Researcher: The target is the response regulator MprA from Planctomycetota.

Target sequence: MSSGMTPVEEMVHRILVVEDDKDEAEFLKAFLNENKYTVEIAKDSGQAHVAFSMHLPDFVILDVILPNEVSGFEVCERMKKENPFIPVMMLTAIDMDDARSLASRVGADGYMTKPYDPEELLAQIHIIAEDVWKQRHLGTRPDTGEKVRFNCGECGKRLKVKASHRGRTLNCPRCGQPAVVPLHD

Starting minibinder sequence: SRRERVIRGLRILIRAFRSHADEDPQFAPFADVSDEELDEFIEELAKEFSGADEILTAWLKERREKRARRQ

Predicted complex (target, then binder):
Amino acid sequence: MSSGMTPVEEMVHRILVVEDDKDEAEFLKAFLNENKYTVEIAKDSGQAHVAFSMHLPDFVILDVILPNEVSGFEVCERMKKENPFIPVMMLTAIDMDDARSLASRVGADGYMTKPYDPEELLAQIHIIAEDVWKQRHLGTRPDTGEKVRFNCGECGKRLKVKASHRGRTLNCPRCGQPAVVPLHD
Amino acid sequence: SRRERVIRGLRILIRAFRSHADEDPQFAPFADVSDEELDEFIEELAKEFSGADEILTAWLKERREKRARRQ
């Protein structure tokens, strides 16, 4: 009986790495293997689609720069249409706000730039997997249509949001400051 | 080479922004970037790699200003 397991830490075993540079892919595979993950490498978008659909990874690490003028944004978008609950983290040399925005728009769950600290990569895998797990379990609960009403702590605007947002931090539409949705009425 | 990968990455990125320009106002400044204009920009970056950040920043600013004038 596995009574001591935590859902997030035990849910990521199989990682798909989409990376066309052989040396970078093999370093990442070796590093993740040392940390008890099973890793499959896909070198282009075609291999990535086959691996994702047929081998069902628990987590995807995906470069934006892929062969044949294919962007990782396109690959991520297709993966998320197929299964929105498999976490996808972008790992790329491109460090621009607009690129981070597009990654988010196509469904990426994280964005990390090269060069990277391998220990930070491990931490991000756990953080991202936990966030996606929370989205899956909170987002799959029946939505009763219940609303939460509260006031922004900065400007006083009365806010009304779905109960599924309890505990989350939202930006106030009036003043732009963070507003934490109450856990309780 | 690393230089060629970075330059190719920027080309891929800007084309991705362009493909989403109709759907997202943030990317509207890229809507009318022709392949010729992009190729000229990429060629300029290849010649002046050490100044690529400044060149890219100036190019993005110009695109955003063009969008602002149309409003």

Modeller: All the structures and binding outcomes here are computed by a model, and none has been measured in an experiment.

Researcher: What does Arg5Glu do, in the binder's first helix?

Modeller: Predicted binding is essentially unchanged. Arg5 only grazes the target's Asp21 and Ile65. The glutamate forms a salt bridge with target Lys114 and touches Ala93, but it also sits near the target's acidic Glu24 and Asp63, so attraction and repulsion may cancel. The starting design remains the parent.

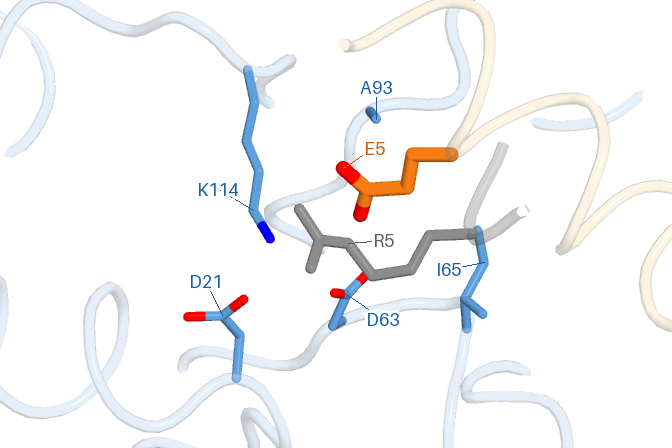
Arg5Glu near target Asp21, Asp63, Ile65, Ala93 and Lys114, with the old side chain in gray, the new one in orange and target residues in blue. Here and below, any dashes link polar atoms that lie close in one sampled model; the text counts only contacts that most of the models share.

Researcher: What about Asp39Gln/Glu62Leu, in helices 2 and 3?

Modeller: Predicted binding is improved, and this candidate becomes the parent. Neither position holds a steady contact with the target, before or after. Elsewhere, binder Arg15 gains a salt bridge to target Glu69, while binder Arg64 loses one to Asp98. Removing negative charge might suit this acidic surface, but the contacts offer no direct explanation, and neither edit can be credited alone.

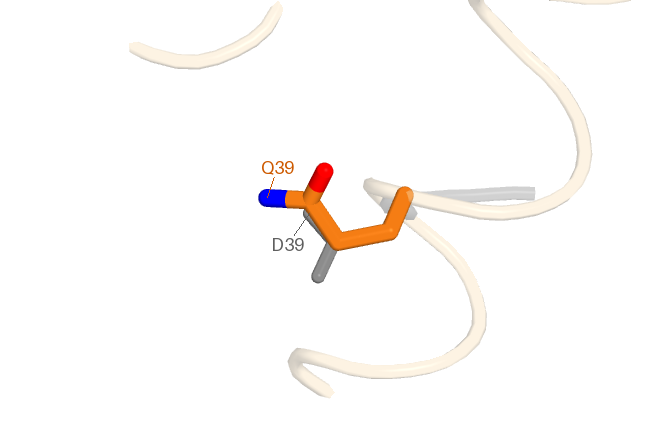
Asp39Gln, with the old binder laid onto the new pose and no target residue close enough to draw.

Researcher: And Asp22Glu, in helix 1?

Modeller: Predicted affinity stays about the same, so the parent stands. Asp22 just brushes target Pro173, and the longer glutamate finds no lasting partner. The charge is preserved, and there seems to be little contact to lose.

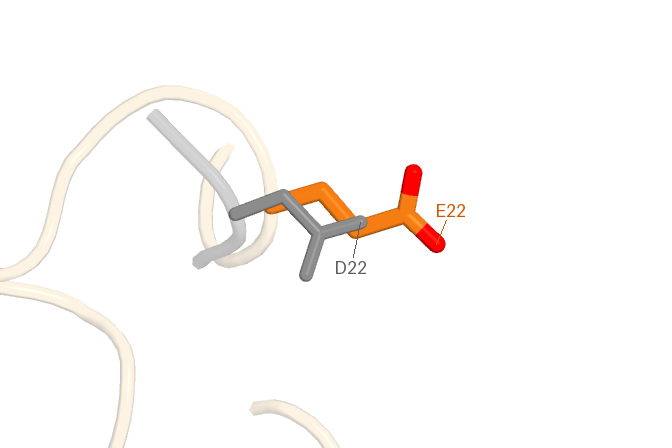
Asp22Glu, with no target residue close enough to draw.

Researcher: How does Arg8Asn/Arg11Thr/Phe17Trp fare?

Modeller: Predicted binding is sharply reduced, and the model cannot place the binder reliably. All three edits are in helix 1. In the parent, Arg8 hydrogen-bonds to the backbone of target Leu66, Arg11 lightly touches Glu69, and Phe17 rests against Asp98, Ala99 and Leu102. The shorter, neutral side chains may not reach the target's loop, and tryptophan may crowd the phenylalanine's site, but these effects cannot be separated.

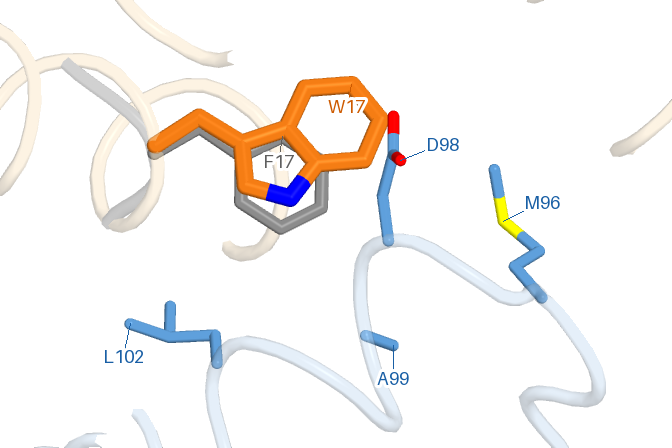
Phe17Trp, with the variant laid onto the parent's pose beside target Met96, Asp98, Ala99 and Leu102.

Researcher: What happens with Arg8Lys/Asp53His?

Modeller: Predicted affinity is much lower, with no dependable pose. Lysine keeps the charge of Arg8 but lacks its broad guanidinium group, which may matter for the hydrogen bond to the backbone of target Leu66. Binder Asp53, in helix 3, only skims target Asp95 and Met96. Both candidates that replace Arg8 fare badly, though each carries other edits.

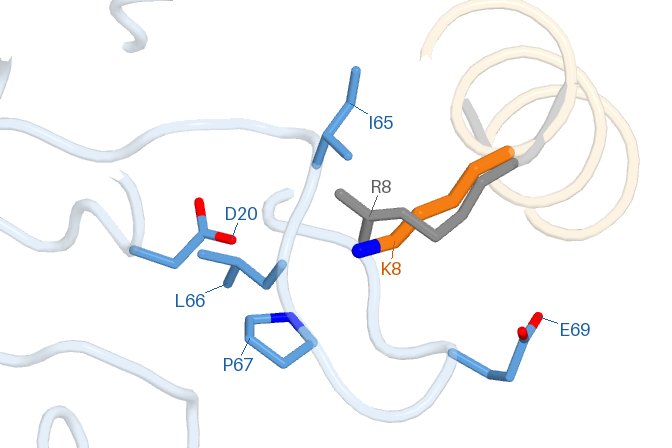
Arg8Lys beside target Asp20, Ile65, Leu66, Pro67 and Glu69.

Researcher: What comes of Arg15His/Leu56Met?

Modeller: This pair reduces predicted binding. In helix 1, the shorter and mostly neutral histidine loses the salt bridge that Arg15 makes with target Glu69. In helix 3, methionine lies against target Met96 just as Leu56 does. The missing bridge is the likelier cause, although the methionine may contribute.

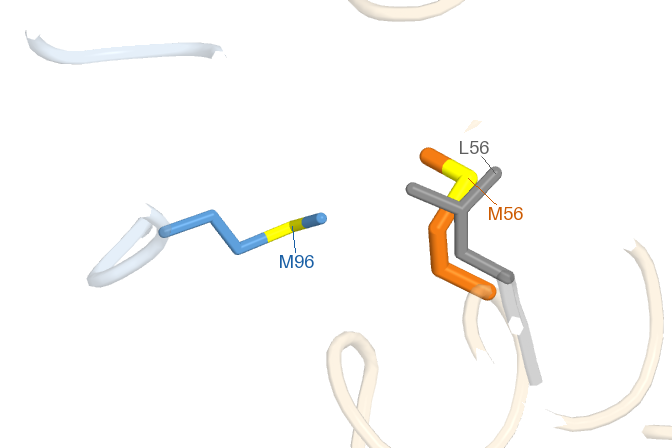
Leu56Met beside target Met96.

Researcher: What does Gly9Ala do?

Modeller: Predicted affinity is higher, and the edit is carried forward. Gly9, in helix 1, hardly reaches target Ile65, whereas the alanine's methyl group settles against it. Binder Leu13 now meets Ile65 too, and binder Glu23 gains a salt bridge to target Arg105. The methyl probably fills a small hydrophobic gap, and alanine also favors a helix more than glycine does.

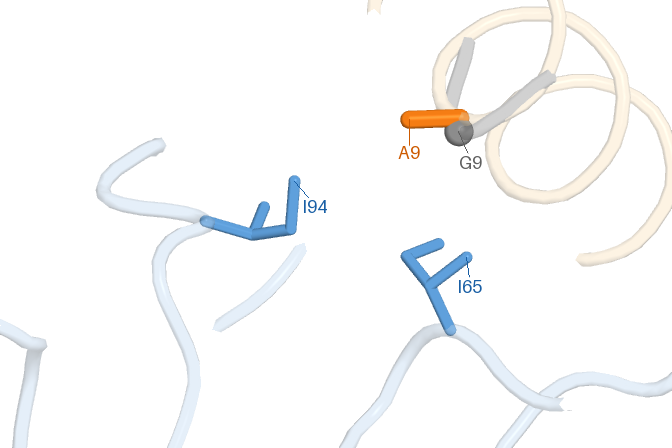
Gly9Ala beside target Ile65 and Ile94.

Researcher: And Ile12Met, a turn further along that helix?

Modeller: Predicted binding is greatly reduced. Ile12 fits against target Ile65, Glu69 and Ser71, and methionine keeps only Ile65 and Ser71. Binder Arg8 also loses its hydrogen bond to Leu66, Leu13 leaves Ile65, and Glu23 parts from Arg105. Losses so widely spread suggest that the compact, branched isoleucine seats the whole helix in a way that flexible methionine does not.

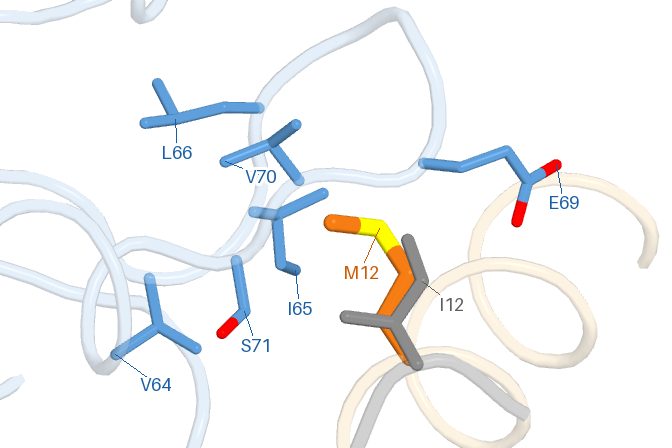
Ile12Met beside target Val64, Ile65, Leu66, Glu69, Val70 and Ser71.

Researcher: How about Glu23Asp/Asp53Thr?

Modeller: Predicted affinity is far lower, and the model settles on no trustworthy arrangement. In the parent, Glu23 at the end of helix 1 pairs with target Arg105, and Asp53 lies against Met96. Aspartate is a carbon shorter and may fall short of the arginine, while threonine removes a charge and adds a branch in helix 3. Either could be responsible.

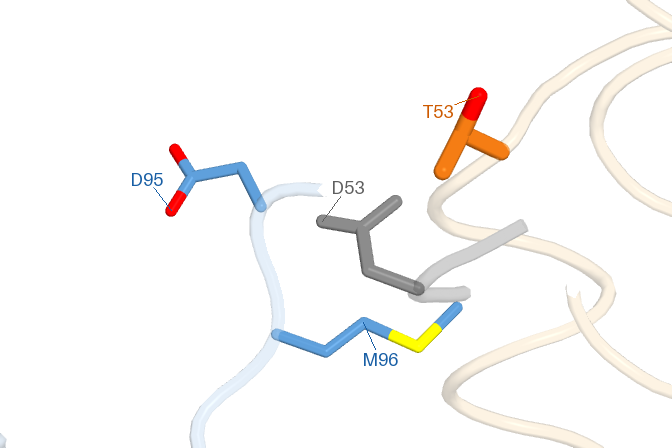
Asp53Thr, with the variant laid onto the parent's pose beside target Asp95 and Met96.

Researcher: What about Phe27Glu, in the loop after helix 1?

Modeller: This edit alone reduces predicted binding severely, leaving the binder's position uncertain. The Phe27 ring covers target Asp98, Ser101 and Leu102. Glutamate would give up that broad nonpolar surface and bring a negative charge close to Asp98, and both effects probably hurt.

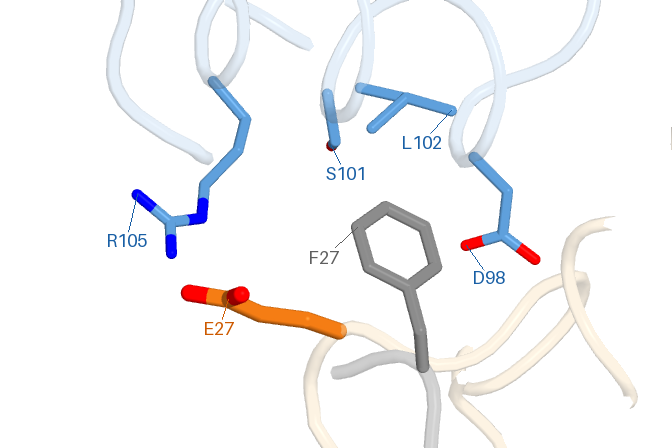
Phe27Glu, with the variant laid onto the parent's pose beside target Asp98, Ser101, Leu102 and Arg105.

Researcher: How does Leu13Val/Ser19Ala/Asp53Thr compare?

Modeller: Predicted binding is reduced. Leu13, in helix 1, touches target Ile65, Phe73, Ile94 and Met96, and the smaller valine keeps only Ile94. Binder position 19 has no steady contact either way. Thr53 trades the contact with Met96 for a hydrogen bond to the backbone of target Asp95, and binder Phe17 picks up Met96. Thinner hydrophobic packing may contribute, but no edit is isolated. Thr53 does allow a defined pose here, so it need not disrupt docking by itself.

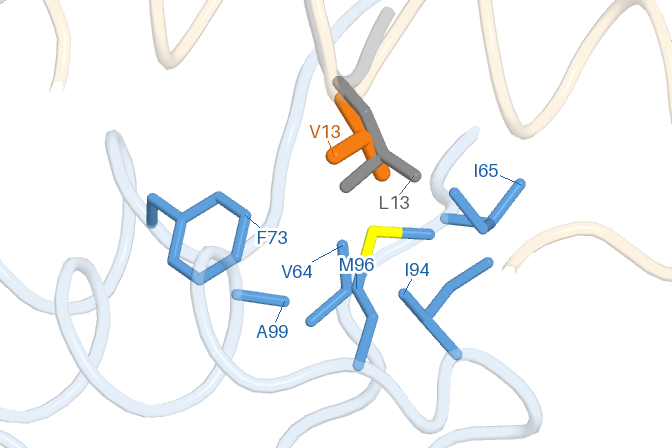
Leu13Val among target Val64, Ile65, Phe73, Ile94, Met96 and Ala99.

Researcher: And Leu13Val/Asp53Leu?

Modeller: Here predicted affinity is much lower. Val13 again holds only target Ile94, and binder Phe17 again gains Met96. Leu53 makes no steady contact, and binder Phe27 slips off Ser101. The larger drop with the same valine suggests that leucine suits position 53 less well than threonine, though Ser19Ala is also absent.

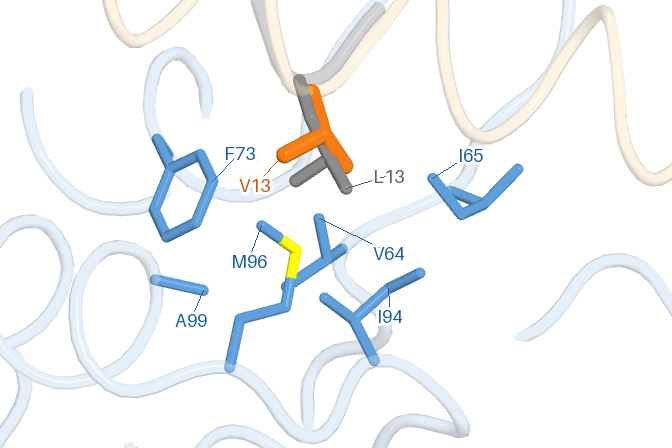
Leu13Val beside target Val64, Ile65, Phe73, Ile94, Met96 and Ala99.

Researcher: What does Gln26Lys/Phe27Met/Leu56Ile give?

Modeller: It gives a large reduction in predicted binding. In the binder's loop, Gln26 hydrogen-bonds to target Asp98 and Ser101; lysine still touches both but swaps those bonds for a salt bridge to Asp98. Met27 keeps only Asp98, giving up Ser101 and Leu102, while Ile56 still meets Met96.

Further away, binder Glu23 and Asp24 lose their bridges to target Arg105, and Leu13 leaves Met96. Binder His20 gains a hydrogen bond to target Glu77, but Glu23 ends up near that same negative charge. This end of the binder seems to shift, plausibly for want of the Phe27 ring, though the other edits may share the blame.

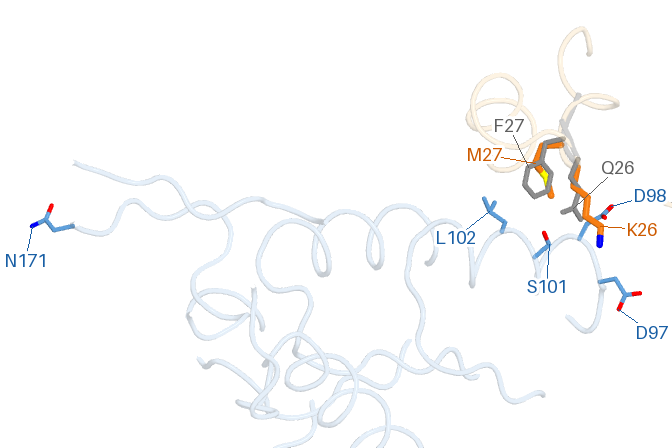
Gln26Lys/Phe27Met beside target Asp97, Asp98, Ser101, Leu102 and Asn171.

Researcher: What about Arg15Tyr?

Modeller: Predicted affinity is lower. The uncharged tyrosine loses the salt bridge to target Glu69 and finds nothing in its place. Histidine loses the same bridge, and this single edit supports the inference that position 15 benefits from a long, positive side chain.

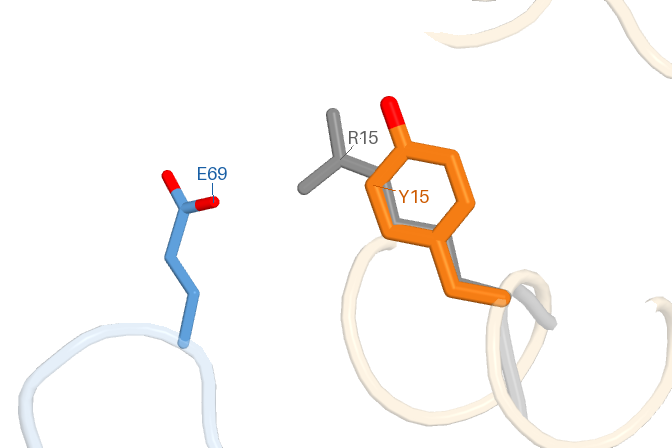
Arg15Tyr beside target Glu69.

Researcher: How does Phe17Leu/His20Asn/Asp53Glu do?

Modeller: Predicted binding is heavily reduced, and no reliable complex emerges. In the parent, Phe17 and His20 both lean on target Leu102 from helix 1, with Phe17 also covering Asp98 and Ala99. Replacing both rings with smaller side chains probably leaves that patch poorly covered. Asp53Glu also lengthens an acid beside target Met96, so the cause remains uncertain.

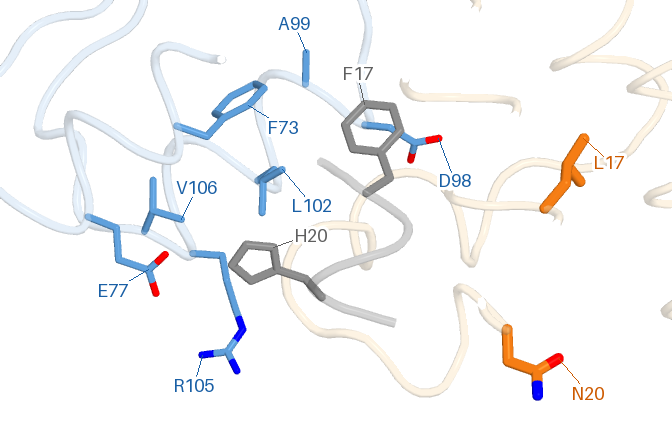
Phe17Leu/His20Asn, with the variant laid onto the parent's pose near target Phe73, Glu77, Asp98, Ala99, Leu102, Arg105 and Val106.

Researcher: And Leu13Val/Glu36Ala/Leu60Arg?

Modeller: Predicted binding is improved, making this candidate the parent. In helix 3, Leu60 scarcely reaches target Asp98, whereas arginine forms a salt bridge with it. Glu36Ala removes a negative charge from helix 2, with no steady contact before or after. Val13 only brushes target Val64, Ile65, Phe73 and Met96, and binder Phe27 loses Ser101.

The new bridge is the most plausible source of the gain, though it is not isolated. Valine is evidently tolerated at position 13, which suggests that the other Leu13Val candidates suffer at least partly from replacing Asp53.

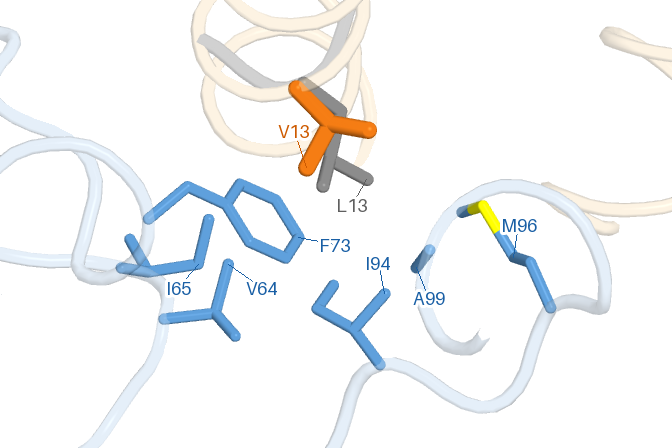
Leu13Val with target Val64, Ile65, Phe73, Ile94, Met96 and Ala99 around it.

Researcher: What happens with Leu56Asn/Trp59Leu, both in helix 3?

Modeller: Predicted affinity is far lower. Asn56 gives up the leucine's contact with target Met96, instead touching Ile94 and Asp95 and hydrogen-bonding to the backbone of Ala93 and Asp95. Leu59 meets Ile94 and Met96, where Trp59 has no steady contact.

Binder Val13 gains Ile94 and Phe17 gains Met96, but Arg8 trades the Leu66 backbone for a salt bridge with target Asp20, and both Gln26 and Arg60 let go of Asp98. The binder appears to resettle, with the new contacts failing to make up for the old.

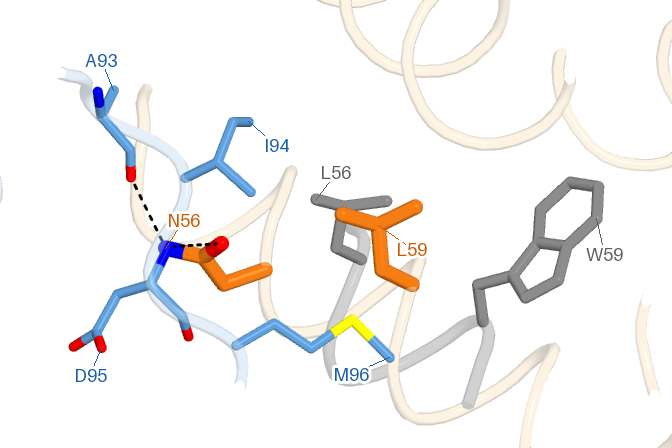
Leu56Asn/Trp59Leu, with the old binder laid onto the new pose beside target Ala93, Ile94, Asp95 and Met96.

Researcher: Which design is best overall?

Modeller: It is the one carrying Gly9Ala/Leu13Val/Glu36Ala/Asp39Gln/Leu60Arg/Glu62Leu. Its predicted binding is greatly improved over the start, and its interface is modelled with confidence.

Final sequence: SRRERVIRALRIVIRAFRSHADEDPQFAPFADVSDAELQEFIEELAKEFSGADEILTAWRKLRREKRARRQ

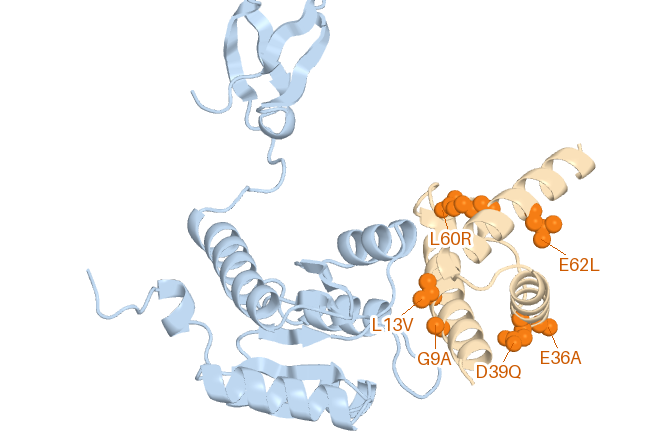
The whole final complex, with the target in pale blue, the binder in pale orange and the side chains that differ from the start as orange spheres.

Researcher: What does this target want from a binder?

Modeller: The predictions favor a snug nonpolar center bordered by matched charges. Helix 1 carries most of it, with small Ala9 and branched Ile12 against target Ile65, Ala16 against Phe73, and the rings of Phe17 and His20 on Leu102. The loop's Phe27 also covers Leu102, and Leu56 in helix 3 meets target Met96.

Around that center, they favor long positive side chains facing the target's acids: Arg11 and Arg15 at Glu69, and Arg60 at Asp98. Binder Glu23 and Asp24 answer target Arg105. Hydrogen bonds run from binder Arg8 to the Leu66 backbone, and from Gln26 to Asp98 and Ser101.

The clearest things to avoid are methionine at binder position 12, an acid at 27 and loss of the charge at 15. Replacing Arg8, Phe17, Leu56 or Asp53 also accompanies lower predicted affinity, though always alongside other edits. A new salt bridge or hydrogen bond is not enough in these predictions when it sits among like charges or comes at the cost of established contacts.